Interviewer: The target is the flagellar export chaperone FliS from Gammaproteobacteria: MLIAGAQDRIAEARGAMERQQVARQGELVGKAISIVDNLRVSLDHSKGGELAGNLGDLYDYMQRRLVEANATSDPAILAEVHGLLGTVREGWEAIPAEFRHSAT

The starting binder is a nanobody, numbered sequentially along its chain: QVQLVESGGGLVQAGGSLRLSCAASRSKFIIKVMGWYRQAPGKQRELVADIFSGGSPNYADSVKGRFTIARDNAKNTAYLQMNSLKPEDTAVYYCNALQTKPGAMMLWGQGTQVTVSS

The two are predicted to dock like this:
Amino acid sequence: MLIAGAQDRIAEARGAMERQQVARQGELVGKAISIVDNLRVSLDHSKGGELAGNLGDLYDYMQRRLVEANATSDPAILAEVHGLLGTVREGWEAIPAEFRHSAT
Amino acid sequence: QVQLVESGGGLVQAGGSLRLSCAASRSKFIIKVMGWYRQAPGKQRELVADIFSGGSPNYADSVKGRFTIARDNAKNTAYLQMNSLKPEDTAVYYCNALQTKPGAMMLWGQGTQVTVSS
């Protein structure tokens, strides 16, 4: 699922960060950003209304935070975004499948 | 490939002002996030400010009220107005950008020295 895939890349990036593998860290954070961007662009604002708008803002925030996490090698920011994705994943799984915009 | 072209640094006395510019050249798409990080000698790189393509700015606490970030989407250019400069603002300032089209890429400028004398 896309959300779980983004969380996995973030966890791997935390590991690379702890080992000071800056190139690997950047690759993994970049992959996480790409997955979040796919989630963002898959939103259907015409059907989702205010919820789709708020979720889009949250995905934008996540991308901004991931850039900062990589730029500063700050694992706390990675943990923040990992947790936010977890929150979206929990809420997403509660929505009946016929109303979901993209797989997570 | 998109390149970040930086300008505007230099030497200034405490209390003075500088304006940094960063242009994303060769991009057909609006850059999603543009901003600045800074690194003083012996310190870790820290966020100064960034701004979304929709114009939503974000500032580090240490610069709020003194620095203003803005962007011109038609030129893919960001501007950092730095007022009331302090000696602790002395650092190399790096333009940073997040491109999401055609694919996700994090971009860095070469850095611009800002020196604030007391």
């Amino acid at each position: 699922m896309l959300i779980a895939g983004a969380q996995d890349r973030i966890a791997e990036a935390r590991g690379a960060m702890e080992r000071q593998q800056v190139a690997r860290q950047g690759e993994l954070v970049g992959k996480a950003i790409s997955i979040v961007d796919n989630l963002r662009v898959s939103l259907d604002h015409s059907k989702g209304g205010e919820l789709a708008g708020n979720l889009g803002d949250l995905y934008d925030y996540m991308q901004r935070r991931l850039v900062e996490a990589n730029a500063t090698s700050d694992p706390a920011i990675l943990a923040e975004v990992h947790g936010l994705l977890g929150t979206v994943r929990e809420g997403w799984e509660a929505i009946p499948a016929e109303f979901r915009h993209s797989a997570t | 490939q998109v390149q970040l072209v930086e300008s505007g640094g230099g030497l200034v006395q405490a209390g003075g002002s500088l304006r940094l510019s960063c242009a994303a050249s060769r991009s057909k798409f609006i850059i999603k996030v543009m901003g600045w990080y800074r690194q003083a000698p012996g310190k870790q790189r820290e966020l100064v400010a960034d701004i979304f393509s929709g114009g939503s700015p974000n500032y580090a606490d240490s610069v709020k009220g003194r620095f203003t970030i803005a962007r011109d989407n038609a030129k893919n250019t960001a501007y950092l107005q730095m007022n009331s400069l302090k000696p602790e603002d002395t650092a190399v300032y790096y333009c940073n950008a997040l491109q999401t089209k055609p694919g996700a890429m994090m971009l860095w400028g070469q850095g611009t020295q800002v020196t604030v004398s007391s």

Where does it sit?

Designer: On a helical surface. The target's Val29, Ile33, Val67 and Ala71 offer hydrophobic packing, while its Asp37, Asp60 and Arg64 offer charges. All structures and effects here come from comparing computed predictions, and none is measured.

Interviewer: Does predicted binding go down after D50P and L98Y?

Designer: Yes, sharply, so the start remains the working design. The binder's Asp50 in CDR2 normally forms a salt bridge with the target's Arg64, and its Leu98 in CDR3 packs against the target's Ile33 and Val67. Proline removes the charge and tyrosine adds bulk, but with no reliable pose I can't separate their effects.

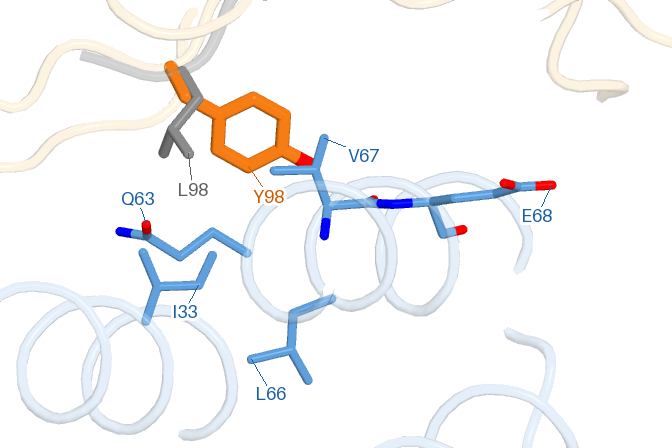
L98Y overlaid on the earlier pose near the target's Ile33 and Val67, with the old side chain gray, the new one orange and target residues blue. Each close-up shows one of several predicted models, with close polar atoms joined by dashes; some don't hold up in repeat predictions, and the text doesn't count them.

Interviewer: Tell me if K32L, F52Q and M106Y compromise binding.

Designer: They are predicted to, severely. In the working design, the binder's Lys32 in CDR1 pairs with the target's Asp37 and Asp60 and hydrogen-bonds to Gln63. Its Phe52 lies against the target's Asp60 and Arg64, and its Met106 covers Val29, Ile33, Val67 and Asn70. With all three replaced, the placement becomes too uncertain to read.

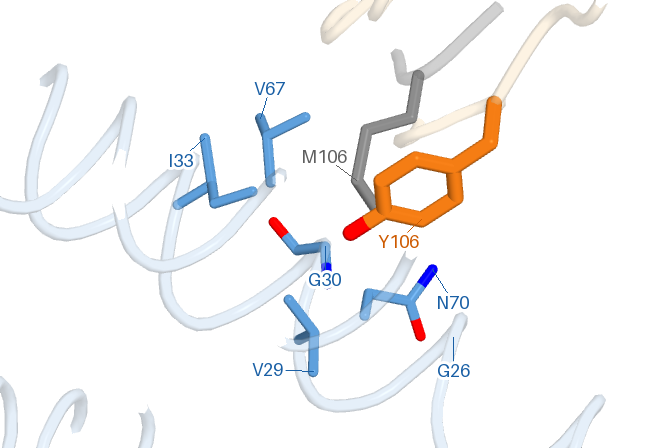
M106Y with the target's Val29, Ile33, Val67 and Asn70.

Interviewer: Would F29Y, I31M and M105L be a gain or a loss?

Designer: A predicted gain, and this becomes the working design. The first two are in CDR1 and the third in CDR3, and none steadily touches the target before or after. The binder's Ala104 picks up packing with the target's Gly30. The loops may settle differently, but no single mutation can take the credit.

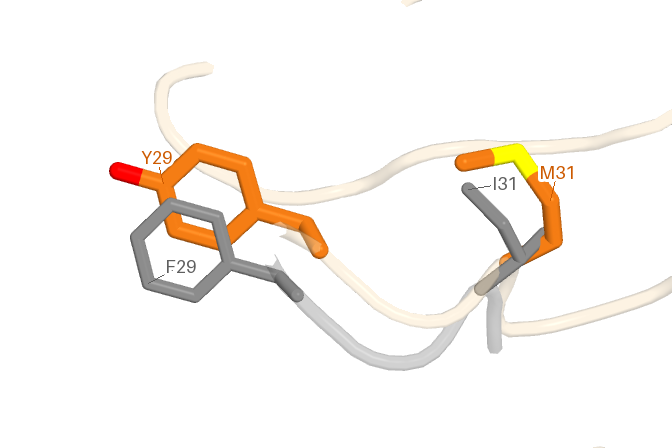
F29Y and I31M, with no target residue close enough to be drawn.

Interviewer: Does F52D compromise binding relative to the working design?

Designer: No, it's a computed improvement, and we keep it. This CDR2 position trades aromatic packing on the target's Asp60 and Arg64 for a salt bridge with Arg64. The binder's Asp50 adds a backbone hydrogen bond to that arginine, though its Ala104 leaves the target's Gly30. Charge pairing plausibly repays the lost packing.

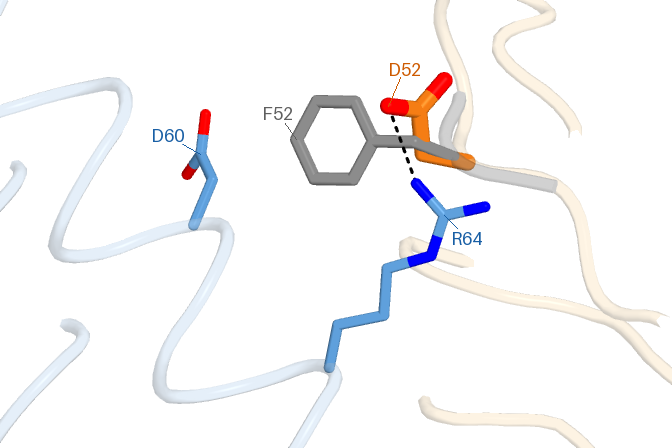
F52D with the target's Asp60 and Arg64.

Interviewer: Is V33L an upgrade or a downgrade?

Designer: A sideways move in the prediction, so the binder keeps Val33. That CDR1 valine rests against the target's Arg64. The longer leucine also reaches Val67, but the added contact brings no clear benefit here.

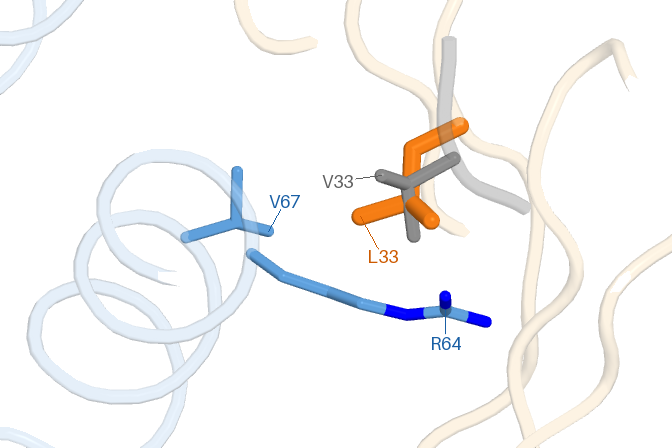
V33L with the target's Arg64 and Val67.

Interviewer: Does binding drop with D52G, S56R and L98N?

Designer: Yes, the predicted drop is large. The binder's Gly52 gives up the salt bridge and only grazes the target's Arg64. Its Arg56 keeps serine's backbone hydrogen bond to Arg64 and adds a salt bridge to the target's Asp57. Its Asn98 still touches the target's Ile33 and Val67, but a polar amide probably suits them poorly. The binder's Lys32 also loses the target's Asp60 and Gln63.

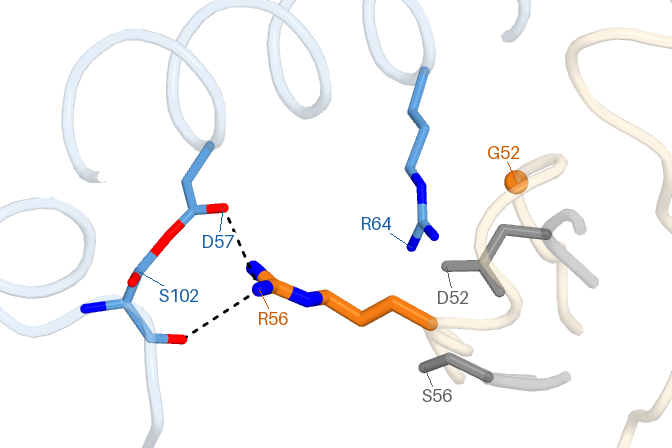
S56R and D52G with the target's Asp57 and Arg64.

Interviewer: Tell me if M106Y alone compromises binding.

Designer: It does, heavily, in the prediction. The binder's Met106 in CDR3 spans the target's Gly26, Val29, Ile33, Val67 and Asn70, whereas tyrosine retains only Val67 and Asn70. I infer that a flexible chain fits this surface better than a rigid ring.

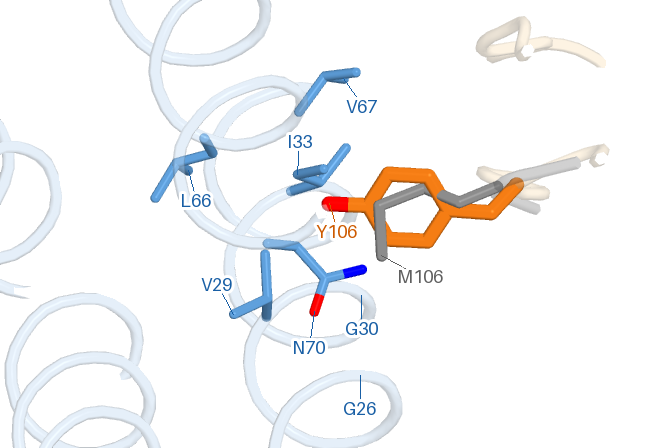
M106Y with the target's Gly26, Val29, Ile33, Val67 and Asn70.

Interviewer: Would V33L together with D52F be a gain or a loss?

Designer: A computed gain, and both carry forward. The binder's Leu33 extends from the target's Arg64 to Val67, while the restored Phe52 exchanges the salt bridge for packing on Asp60 and Arg64. The binder's Asn58 now meets that arginine and its Ala104 makes a backbone hydrogen bond to the target's Ser34, though Asp50's backbone bond goes. Leucine made little difference alongside Asp52, so the two positions appear to depend on each other.

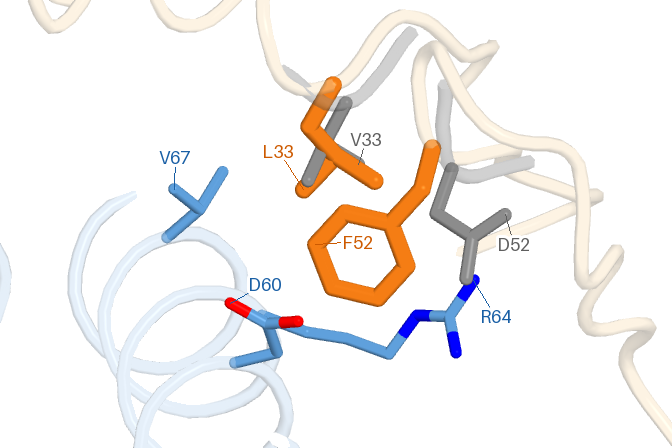
D52F and V33L with the target's Asp60, Arg64 and Val67.

Interviewer: Does L33Y compromise binding relative to that design?

Designer: Yes, it's modelled as far weaker. Leucine touches the target's Arg64 and Val67, but tyrosine holds only Val67. Next door, the binder's Lys32 loses the target's Asp60 and Gln63, which suggests the larger ring disturbs the loop's seating.

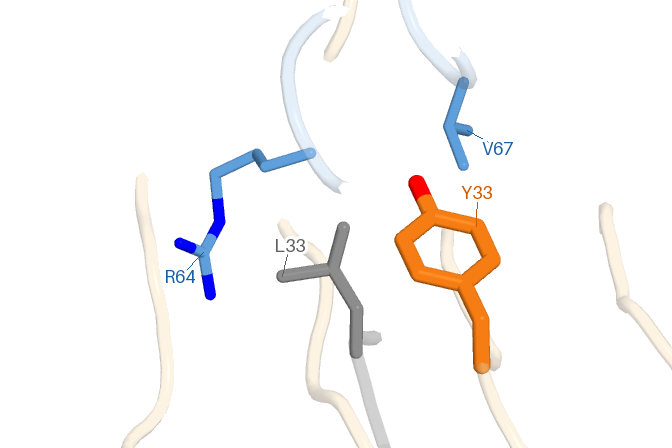
L33Y with the target's Arg64 and Val67.

Interviewer: Is the S56Y, N58H and L98F variant an upgrade or a downgrade?

Designer: A major predicted downgrade. The binder's Tyr56 loses serine's backbone hydrogen bond to the target's Arg64, while its His58 packs there as asparagine does. Its Phe98 keeps the target's Ile33 but loses Val67. The binder's Lys32 also parts from the target's Gln63, and its Tyr37 from Thr72. This design alone can't assign the blame.

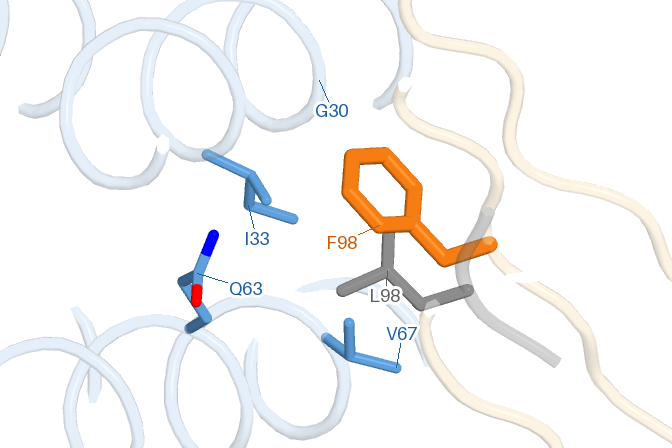
L98F with the target's Ile33, Gln63 and Val67.

Interviewer: Does binding fall after I30P, K32T and L33V?

Designer: Yes, steeply in the prediction, and no dependable pose emerges. All three are in CDR1. The binder's Ile30 has no steady contact, but proline could constrain the loop. Threonine lacks Lys32's charge for the target's Asp37 and Asp60, and valine shortens the side chain that reaches Val67. Any of these could contribute.

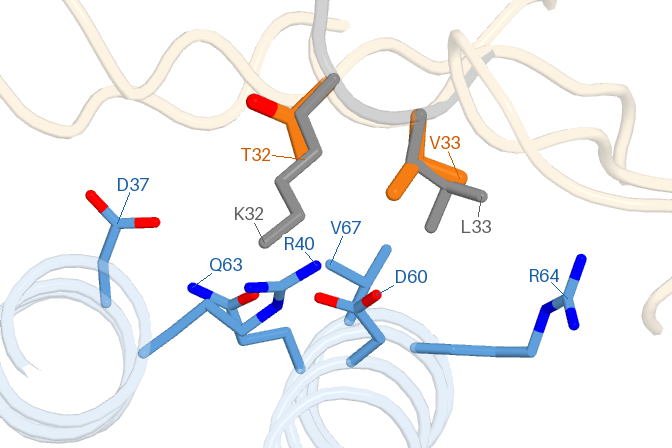
K32T and L33V overlaid on the earlier pose, with the target's Asp37, Asp60, Arg64 and Val67.

Interviewer: Tell me if L33A, F52L and P57Y compromise binding.

Designer: Yes, the computed loss is large. The binder's Ala33 leaves the target's Arg64 and hardly reaches Val67. Its Leu52 keeps phenylalanine's partners, Asp60 and Arg64, and its Tyr57, like proline, merely brushes Arg64. Salt bridges from the binder's Lys32 to Asp60 and from its Asp50 to Arg64 disappear, perhaps because smaller side chains support them less well.

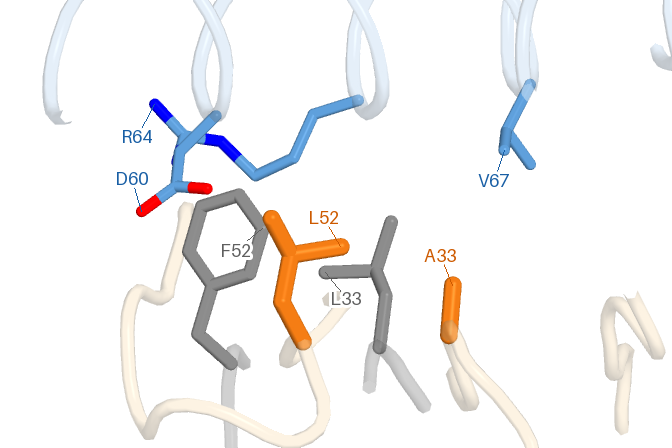
F52L and L33A with the target's Asp60, Arg64 and Val67.

Interviewer: Would L98Y by itself be a gain or a loss?

Designer: A large predicted loss. Tyrosine packs against the target's Ile33 and Val67 just as leucine does, but the binder's Lys32 loses its salt bridge to Asp60 and hydrogen bond to Gln63. The ring seems to be accommodated at the expense of those polar contacts.

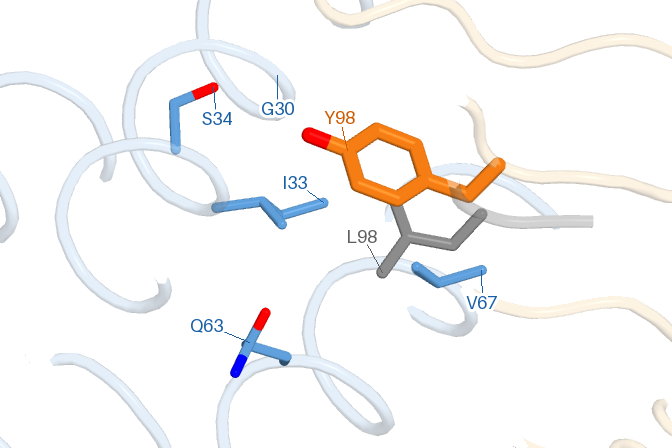
L98Y with the target's Ile33, Gln63 and Val67.

Interviewer: Does L98F, without that hydroxyl, compromise binding relative to the working design?

Designer: Yes, it too is predicted to bind far worse. Packing on the target's Ile33 and Val67 persists, and the binder's Lys32 loses the same bonds. That points to the ring's size or shape rather than the hydroxyl.

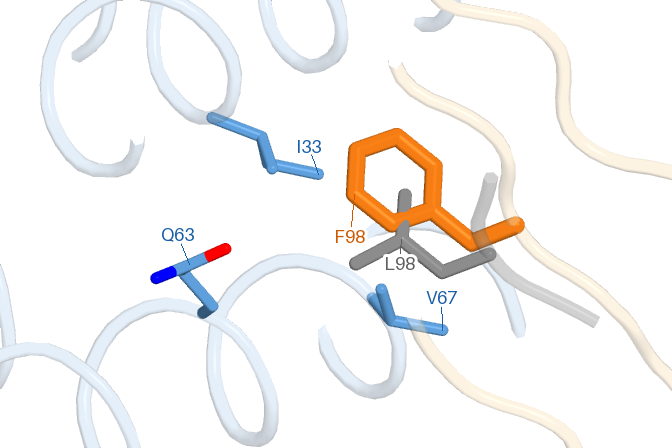
L98F with the target's Ile33, Gln63 and Val67.

Interviewer: Is A104L an upgrade or a downgrade?

Designer: Neither: computed binding stays about level, and alanine stays. In CDR3, leucine keeps the target's Ile33 and gains Gly30, but gives up Ser34 and its hydrogen bond. The binder's Met106 also loses the target's Val29, Ile33 and Val67. Leucine may compensate, so losing those methionine contacts isn't always costly.

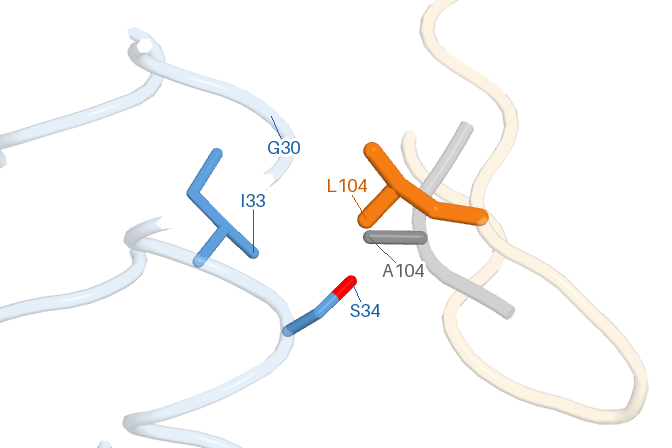
A104L with the target's Gly30, Ile33 and Ser34.

Interviewer: Does binding go down with F52W, P57W and N96V?

Designer: Yes, it's predicted to fall a long way. The binder's Trp52 keeps the target's Arg64 but shifts from Asp60 to Gln63, and its Lys32 loses its bonds to both Asp60 and Gln63. Its Trp57 lacks even proline's faint contact, and its Val96, like asparagine, only skims the target's Val67. Crowding by Trp52 is plausible, but that mutation isn't isolated.

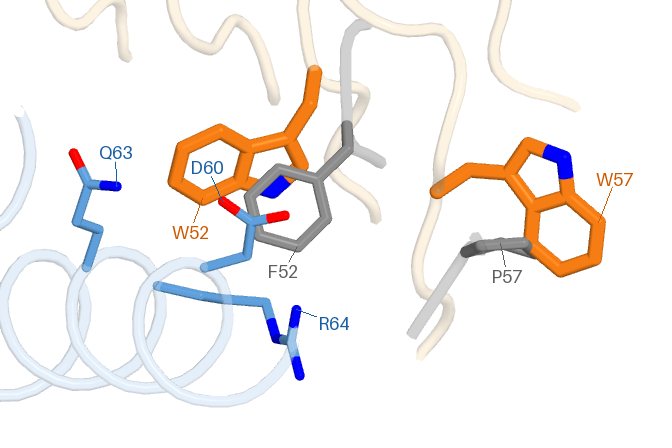
F52W and P57W with the target's Asp60, Gln63 and Arg64.

Interviewer: Tell me if N96K compromises binding.

Designer: Greatly, according to the prediction. The binder's Asn96 in CDR3 scarcely meets the target's Val67, while lysine packs on Val67 and Ala71. Contact increases, but it probably puts an unpartnered charge against a hydrophobic surface.

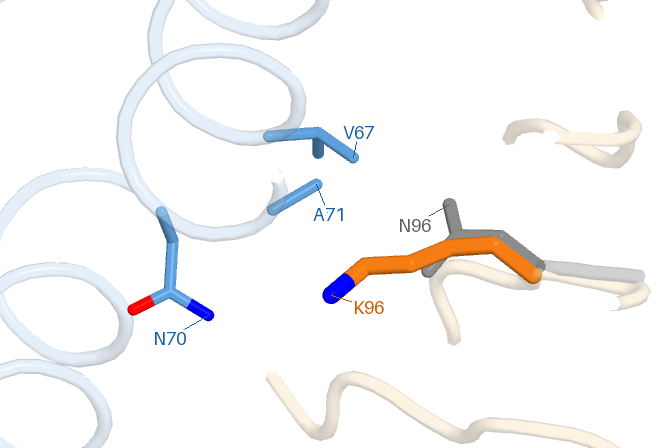
N96K with the target's Val67, Asn70 and Ala71.

Interviewer: Which design is best overall?

Designer: The working design, carrying F29Y, I31M, V33L and M105L, with position 52 back to phenylalanine. It has a confidently modelled interface and is predicted to bind far better than the start.

Its sequence is: QVQLVESGGGLVQAGGSLRLSCAASRSKYIMKLMGWYRQAPGKQRELVADIFSGGSPNYADSVKGRFTIARDNAKNTAYLQMNSLKPEDTAVYYCNALQTKPGALMLWGQGTQVTVSS

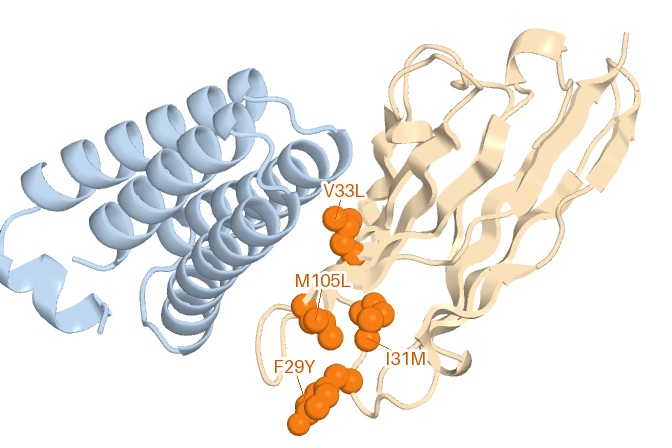
The final complex, target pale blue and binder pale orange, with side chains that differ from the start as orange spheres.

Interviewer: What does this target want from a binder?

Designer: The predictions favor a lysine at binder position 32, reaching the target's Asp37, Asp60 and Gln63. Many of the large losses disturb those bonds, even when the mutation lies elsewhere. Around the target's Arg64, they favor the binder's acidic Asp50, Ser56 with its backbone bond, and Phe52 paired with Leu33. Aspartate at 52 does better when 33 is valine.

For the target's Ile33 and Val67, they favor nonaromatic hydrophobic side chains, the binder's Leu98 and Met106, with alanine or leucine tolerated at 104. The framework's Tyr37, Leu47 and Trp108 complete the packing around the target's Glu68, Ala71 and Thr72, though no design varies them.

They argue against tyrosine at binder positions 33, 98 and 106, phenylalanine at 98, and lysine at 96. An added contact is worth judging by its chemistry and by what it costs its neighbours.